Q: The target is a DUF4920 domain-containing protein from the Bacteroidota/Chlorobiota group.

Target sequence: MKYLLLIATLVFTLNSCDNASQTKNKTEQKQVLNPVEGEVYGNKIANENIIMANTLAQQMANDDEMELKLEGNINAVCQMSGCWMDMNLGDGEIVHVTFKDEAFTLPKDITGKNAVIEGVAIRQEVPVAELKKAAIAEGKSQDEIDAINQPKIEYYFEANGVTLRK

Starting minibinder: PPPLPPAERRREMRRLLERLERGGWEAYVQISPEEARLLEEYARENPEFAEALRELHRQGPRGMEEFLERAREVVRRQ

A model of the two together, with the target as the first chain:
Amino acid sequence: MKYLLLIATLVFTLNSCDNASQTKNKTEQKQVLNPVEGEVYGNKIANENIIMANTLAQQMANDDEMELKLEGNINAVCQMSGCWMDMNLGDGEIVHVTFKDEAFTLPKDITGKNAVIEGVAIRQEVPVAELKKAAIAEGKSQDEIDAINQPKIEYYFEANGVTLRK
Amino acid sequence: PPPLPPAERRREMRRLLERLERGGWEAYVQISPEEARLLEEYARENPEFAEALRELHRQGPRGMEEFLERAREVVRRQ
Repeated sequence: MKYLLLIATLVFTLNSCDNASQTKNKTEQKQVLNPVEGEVYGNKIANENIIMANTLAQQMANDDEMELKLEGNINAVCQMSGCWMDMNLGDGEIVHVTFKDEAFTLPKDITGKNAVIEGVAIRQEVPVAELKKAAIAEGKSQDEIDAINQPKIEYYFEANGVTLRK
Repeated sequence: PPPLPPAERRREMRRLLERLERGGWEAYVQISPEEARLLEEYARENPEFAEALRELHRQGPRGMEEFLERAREVVRRQ
């Protein structure tokens, strides 16, 4: 008689039912007790410590990489598969947002909506030498190349969650 | 919907790439459904094009120059 099959069946049922109940009650509820309301893509976002996008430059003045929750208006979304978005930072500046592990995509018709994103913000300074090298490769005039005398700051964001506010 | 004949599709892609060269990322943001379909068709048929496009999407605005160079090379070989 092979009572090993009974033990395997018992272990299977314990993993399925009890874990689901405990996970719902403890893990998810505790981590995101008051989520941002709206259409959720990826992880839910706790409704606390949310930075307005137009302050991102000030927030990152001394740090090139920060974990943040960021709120702003969607400037653009990928018209092919919704695999990236740009968020307005004000004054014509954007942050380019990609999604961790390509775990989700966004609807293509969301430009202009307000969103909250959570993940890692990256500030990158592009030095004058690199800007000049790129301008040379683009075939820019010598006058245009010589006018490049300040570095450019670019912002990127790898989001593990996006919530579109209603 | 039937695909465009190969020569017409190549001509349309060249026209799109020229527009993107002039307008940069902002022009790419505003591509039409027809232009998006054209890019998808090229990516489906050309692994090098698909990779270039994926890298563009990862890099955003800073990726446009490299994308255009790579995309033109694929089109030129056609």

A: All structures and binding effects here are computed predictions, not measurements.

Q: Does Glu21Arg, in the binder's first helix, help or hurt?

A: Neither, by prediction. Glu21 makes no lasting contact, while arginine hydrogen-bonds to the backbone of target Ala137. That bond apparently adds little, and the starting design stays.

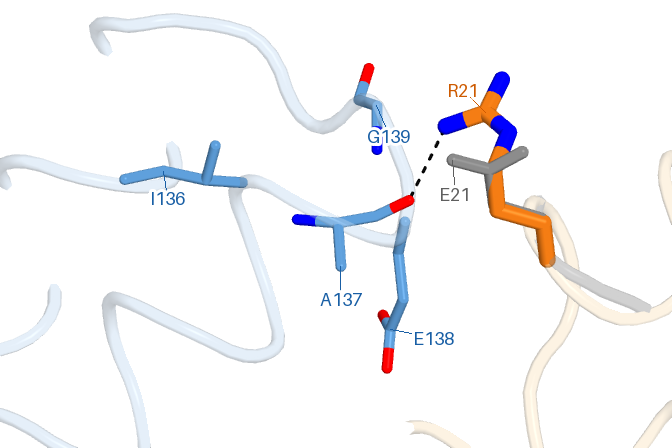
Glu21Arg near target Ala137 and Glu138, with the old binder overlaid on the new pose: old side chain gray, new orange, target residues blue. Each close-up shows one of several predicted models, with close polar atoms joined by dashes; the discussion ignores those that don't recur across predictions.

Q: Is binding gained or reduced with Arg54Pro, in helix 4?

A: Neither; predicted binding is about unchanged. Neither side chain holds a steady target contact, which may explain why even proline, usually awkward in a helix, is tolerated. Arg54 stays.

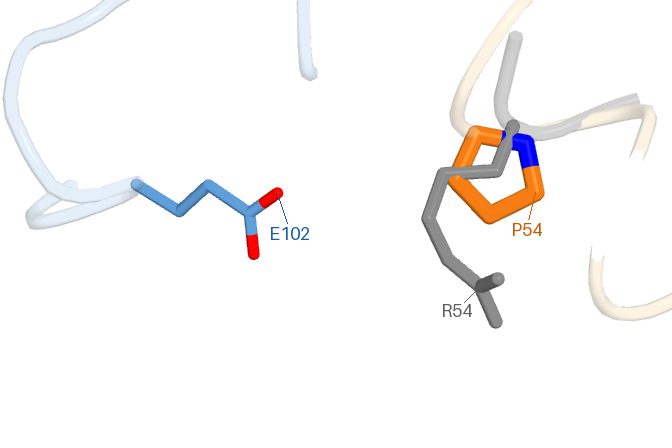
Arg54Pro with target Glu102.

Q: My colleague thinks His57Glu, also in helix 4, binds more poorly than the best design so far. Is that true?

A: Yes, far more poorly in the prediction. Like histidine, glutamate lies against target Met80, Cys83 and Trp84, with a backbone hydrogen bond to target His96, though binder Gly60 loses its own bond to His96. A carboxylate probably suits this nonpolar patch less than histidine's ring does. His57 stays.

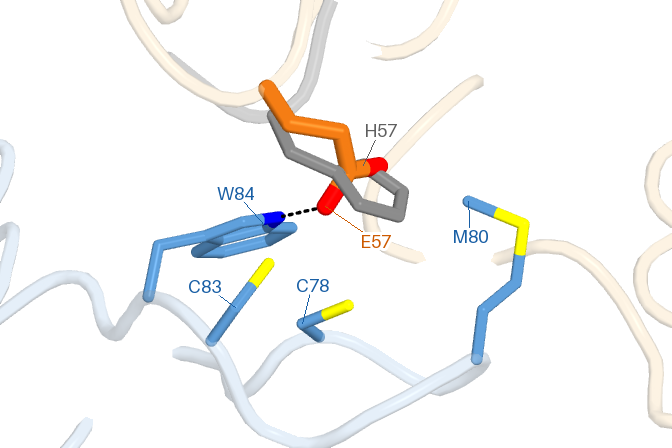
His57Glu among target Cys78, Met80, Cys83 and Trp84.

Q: Is binding diminished with Ala36Glu, in helix 3?

A: No, it is predicted to hold steady. Alanine only grazes target Gln79 and Met80. Glutamate rests against Gln79, but binder Ile31 loses that contact, so this may be an even trade. Gly60 again loses its bond to target His96, suggesting that this loss alone cannot explain the previous trial. Ala36 stays.

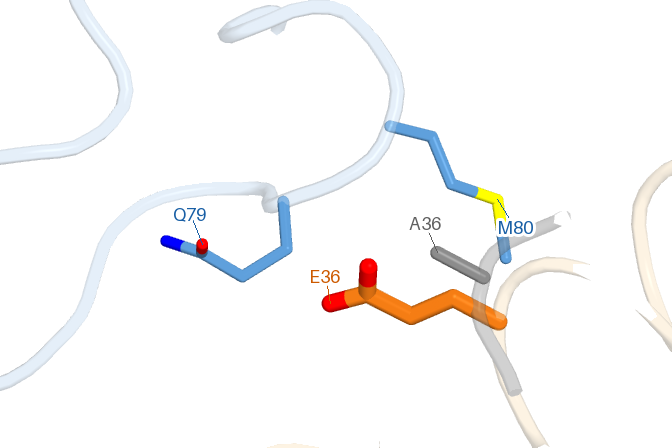
Ala36Glu beside target Gln79 and Met80.

Q: Stronger or weaker with Glu40Gln, in the same helix?

A: Neither; the two are modelled as about equal. Both side chains lie against target Met80, and glutamine adds a hydrogen bond to its backbone. Such a bond may merely replace one with water. Glu40 stays.

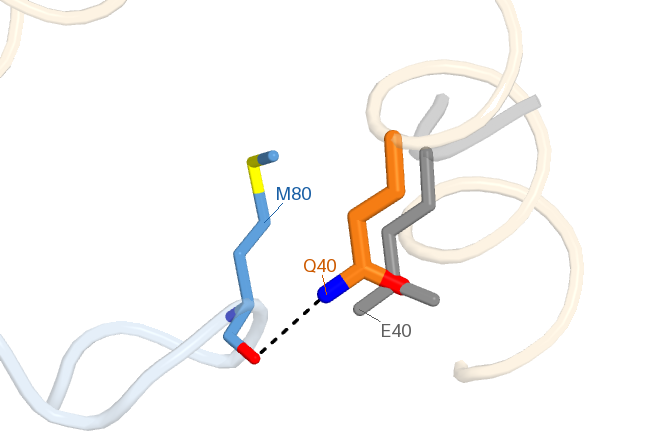
Glu40Gln beside target Met80.

Q: Does Glu65Pro, in helix 5, help or hurt?

A: It is predicted to help. Glu65 sits close to target Glu138, which is also negative. Proline removes that charge and settles against target Ala134 and Ala137. Nearby, binder Arg62 leaves target Tyr156 for Val126 and forms a salt bridge with target Glu154. Relief of repulsion and better nonpolar packing are plausible reasons. This becomes the best design so far.

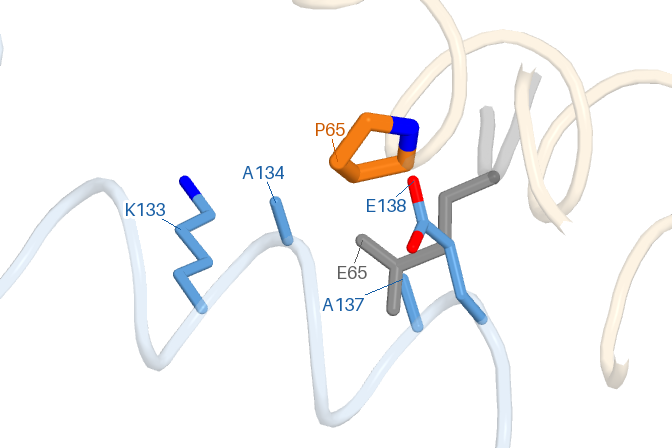
Glu65Pro near target Lys133, Ala134, Ala137 and Glu138.

Q: With Pro65 in place, is binding gained or reduced by Val29Arg, in helix 2?

A: Greatly reduced, the prediction says. Valine sits against target Ala76 and Trp84. Arginine keeps those contacts and adds a hydrogen bond to target Asn75 and a salt bridge to target Asp86, while binder Arg62 and Pro65 lose contacts. A long, charged side chain may crowd this spot and shift the binder. Val29 stays.

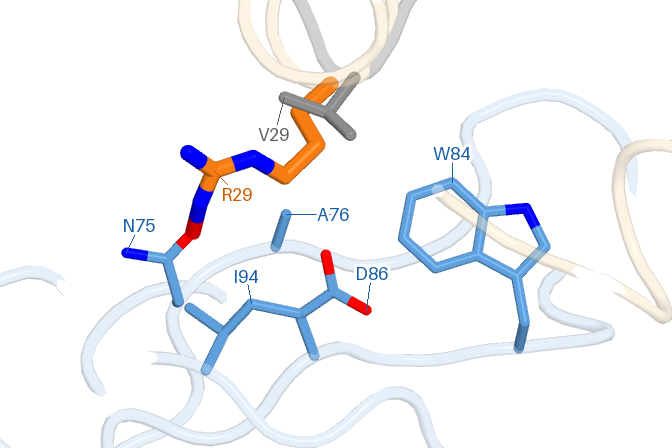
Val29Arg among target Asn75, Ala76, Trp84 and Asp86.

Q: My colleague expects Glu21Arg, now on the Pro65 design, to weaken binding. Does it?

A: No, computed binding is comparable. Here Glu21 has a backbone hydrogen bond with target Gly139, whereas arginine just brushes target Glu138. Binder Arg62 also loses its contacts with target Val126 and Glu154, so these seem dispensable. Glu21 stays.

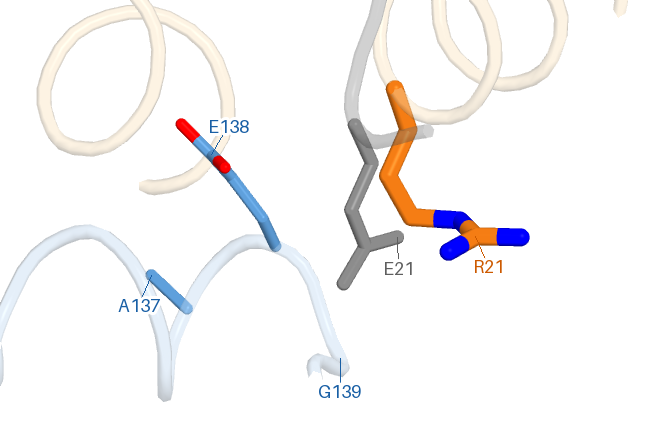
Glu21Arg near target Ala137, Glu138 and Gly139.

Q: Is binding diminished with Leu39Met, in helix 3?

A: No, it is predicted to be undiminished. Leucine presses against target Met80, while methionine hardly reaches it. Binder Tyr28 and His57 gain contact with Met80, perhaps compensating. Leu39 stays.

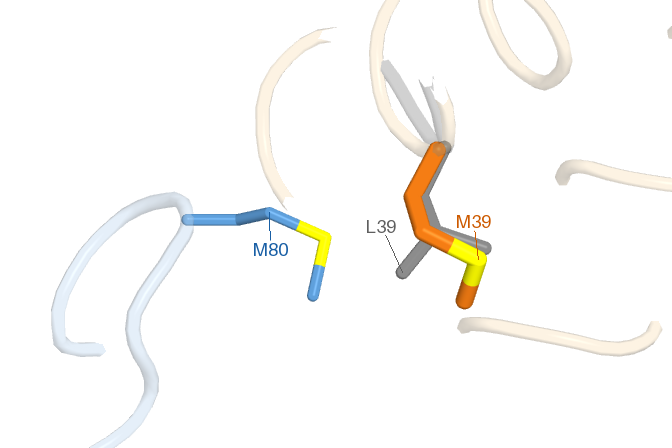
Leu39Met beside target Met80, with the old binder overlaid on the new pose.

Q: Stronger or weaker with His57Met?

A: Much weaker, by prediction. Methionine keeps histidine's contacts with target Cys83, Trp84 and His96 and also reaches target Met80, so the local contacts don't explain the drop. Since glutamate also fares badly, charge cannot be the whole story; the site may need histidine's flat, polar ring. His57 stays.

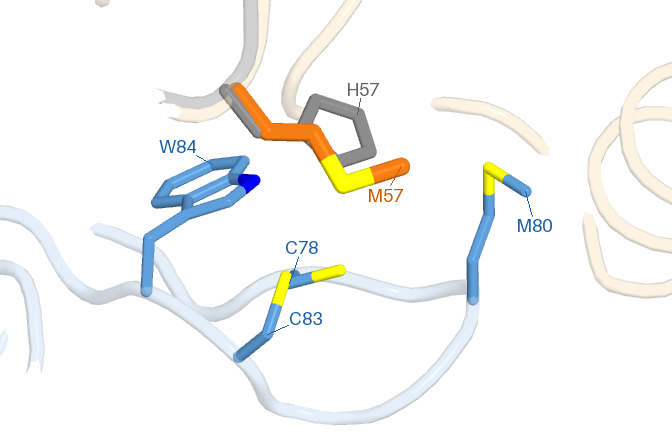
His57Met among target Cys78, Met80, Cys83 and Trp84.

Q: Does Ile31Asn, in the loop after helix 2, help or hurt?

A: It hurts predicted binding. Isoleucine rests on target Gln79, which asparagine scarcely touches, and binder Tyr28 loses contact with target Trp84. Both packing contacts also lapse with Leu39Met at no clear cost, so isoleucine's nonpolar bulk may matter in other ways, perhaps by steadying the loop. Ile31 stays.

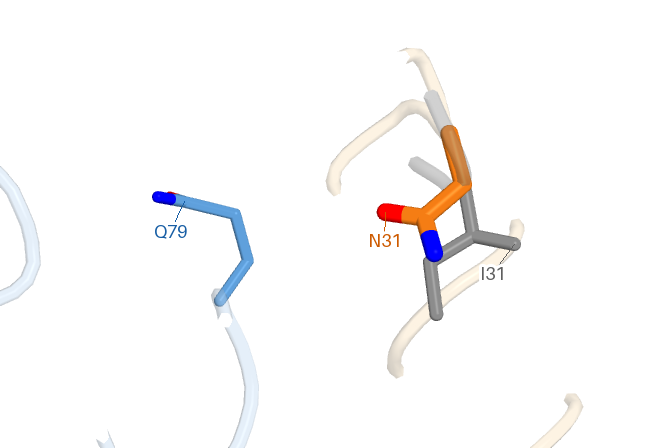
Ile31Asn beside target Gln79.

Q: Is binding gained or reduced with Val29Thr?

A: Gained, according to the prediction. Threonine sits against target Ala76 and Trp84 just as valine does, so the contacts don't reveal why. Unlike arginine, it keeps valine's compact, branched shape, and its hydroxyl may suit the polar surroundings near target Asp86. The design with Thr29 and Pro65 is now the best so far.

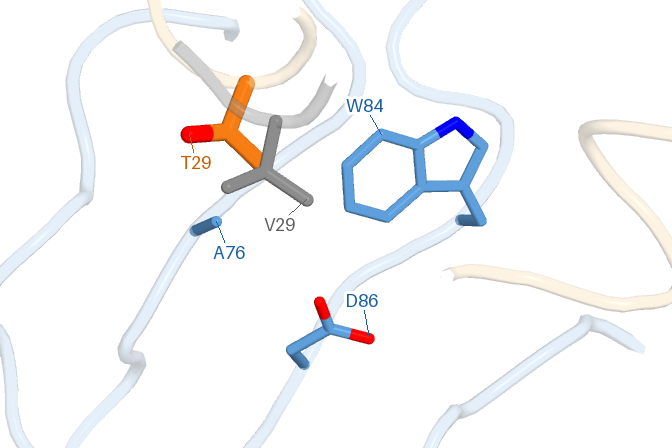
Val29Thr near target Ala76, Trp84 and Asp86.

Q: My colleague thinks Leu53Phe, in helix 4, binds more poorly than that design. Is it so?

A: Yes, the prediction agrees with your colleague. Both residues contact target Met80, so no lost contact accounts for it. The larger, rigid ring may fit less well among the binder side chains surrounding that methionine. Leu53 stays.

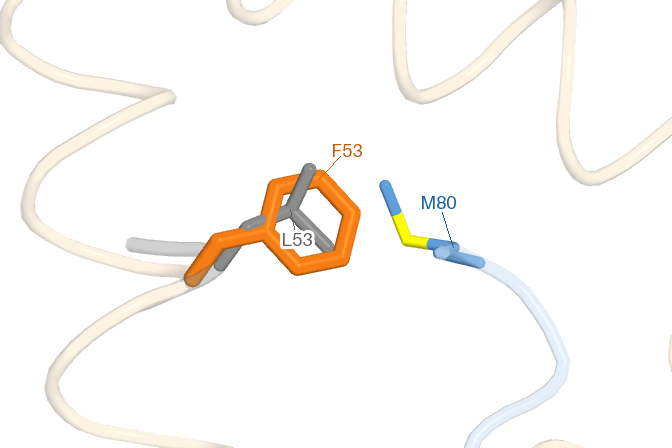
Leu53Phe beside target Met80.

Q: Is binding diminished with Arg54Ile?

A: No, predicted binding is much the same. In the best design so far, Arg54 forms a salt bridge with target Glu102, whereas isoleucine makes no lasting contact. The bridge probably contributes little, as is common for charge pairs exposed to water. Arg54 stays.

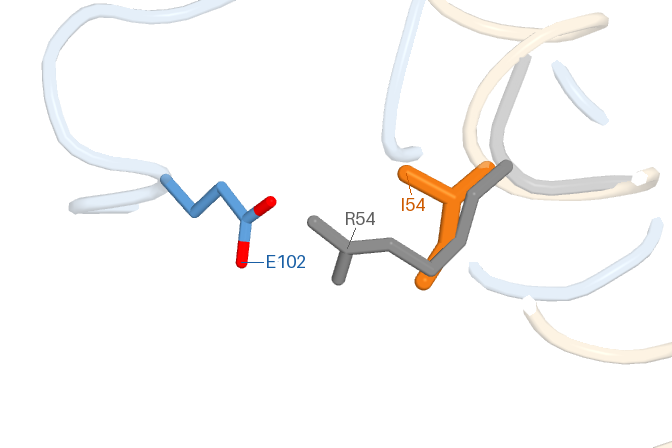
Arg54Ile with target Glu102.

Q: Stronger or weaker with Trp25Asn, in helix 2?

A: Far weaker, by prediction. Tryptophan lies against target Trp84 and His96 and hydrogen-bonds to target Asp86. The asparagine variant cannot be placed reliably on the target, so its contacts are unknown. The large ring likely serves as an anchor that a small amide cannot replace. Trp25 stays.

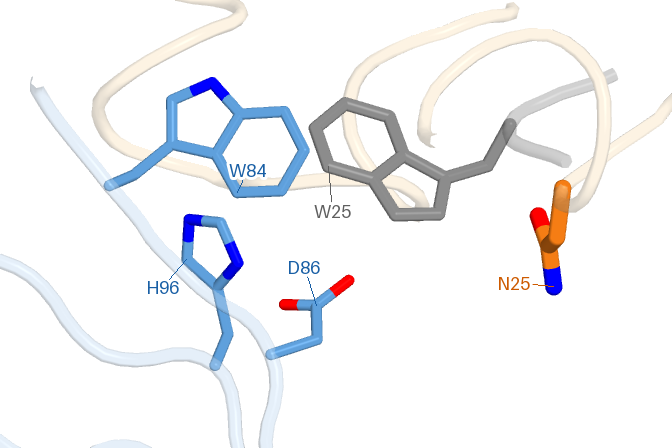
Trp25Asn near target Trp84, Asp86 and His96, with the variant overlaid on the earlier design's pose.

Q: Which design is best overall?

A: Val29Thr + Glu65Pro, which is predicted to bind far better than the start, with a confidently modelled interface.

Its sequence: PPPLPPAERRREMRRLLERLERGGWEAYTQISPEEARLLEEYARENPEFAEALRELHRQGPRGMPEFLERAREVVRRQ

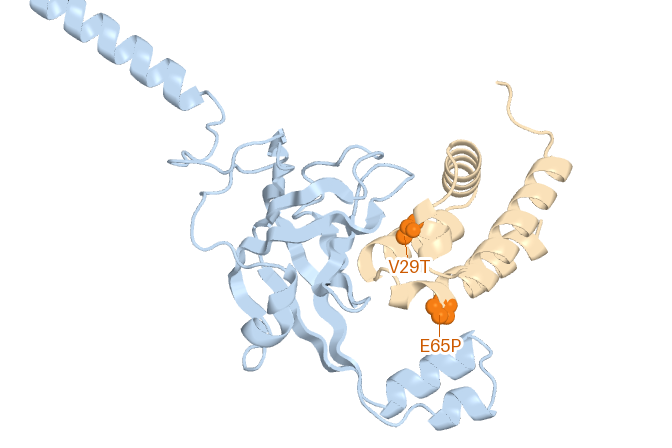
The final complex, with the target pale blue, the binder pale orange and the changed side chains as orange spheres.

Q: What does this target want from a binder?

A: The predictions favor a close fit around the target's Trp84, His96 and Met80. On the binder, that means tryptophan at 25, offering both a broad ring and a hydrogen bond, and histidine at 57, where neither glutamate nor methionine substitutes. Position 29 favors a compact side chain, threonine over valine. Nonpolar Ile31 suits the loop by target Gln79, and leucine suits position 53 against target Met80.

At binder position 65, proline is favored over glutamate. Its contacts with the target's alanines do not persist in the final model, so removing the negative charge near target Glu138 may matter more. Binder positions 21, 36, 39, 40 and 54 tolerate the changes tried.

The predictions argue against shrinking Trp25, putting asparagine at 31, or adding bulk at 29 or 53. An extra hydrogen bond or salt bridge does not by itself bring better predicted binding.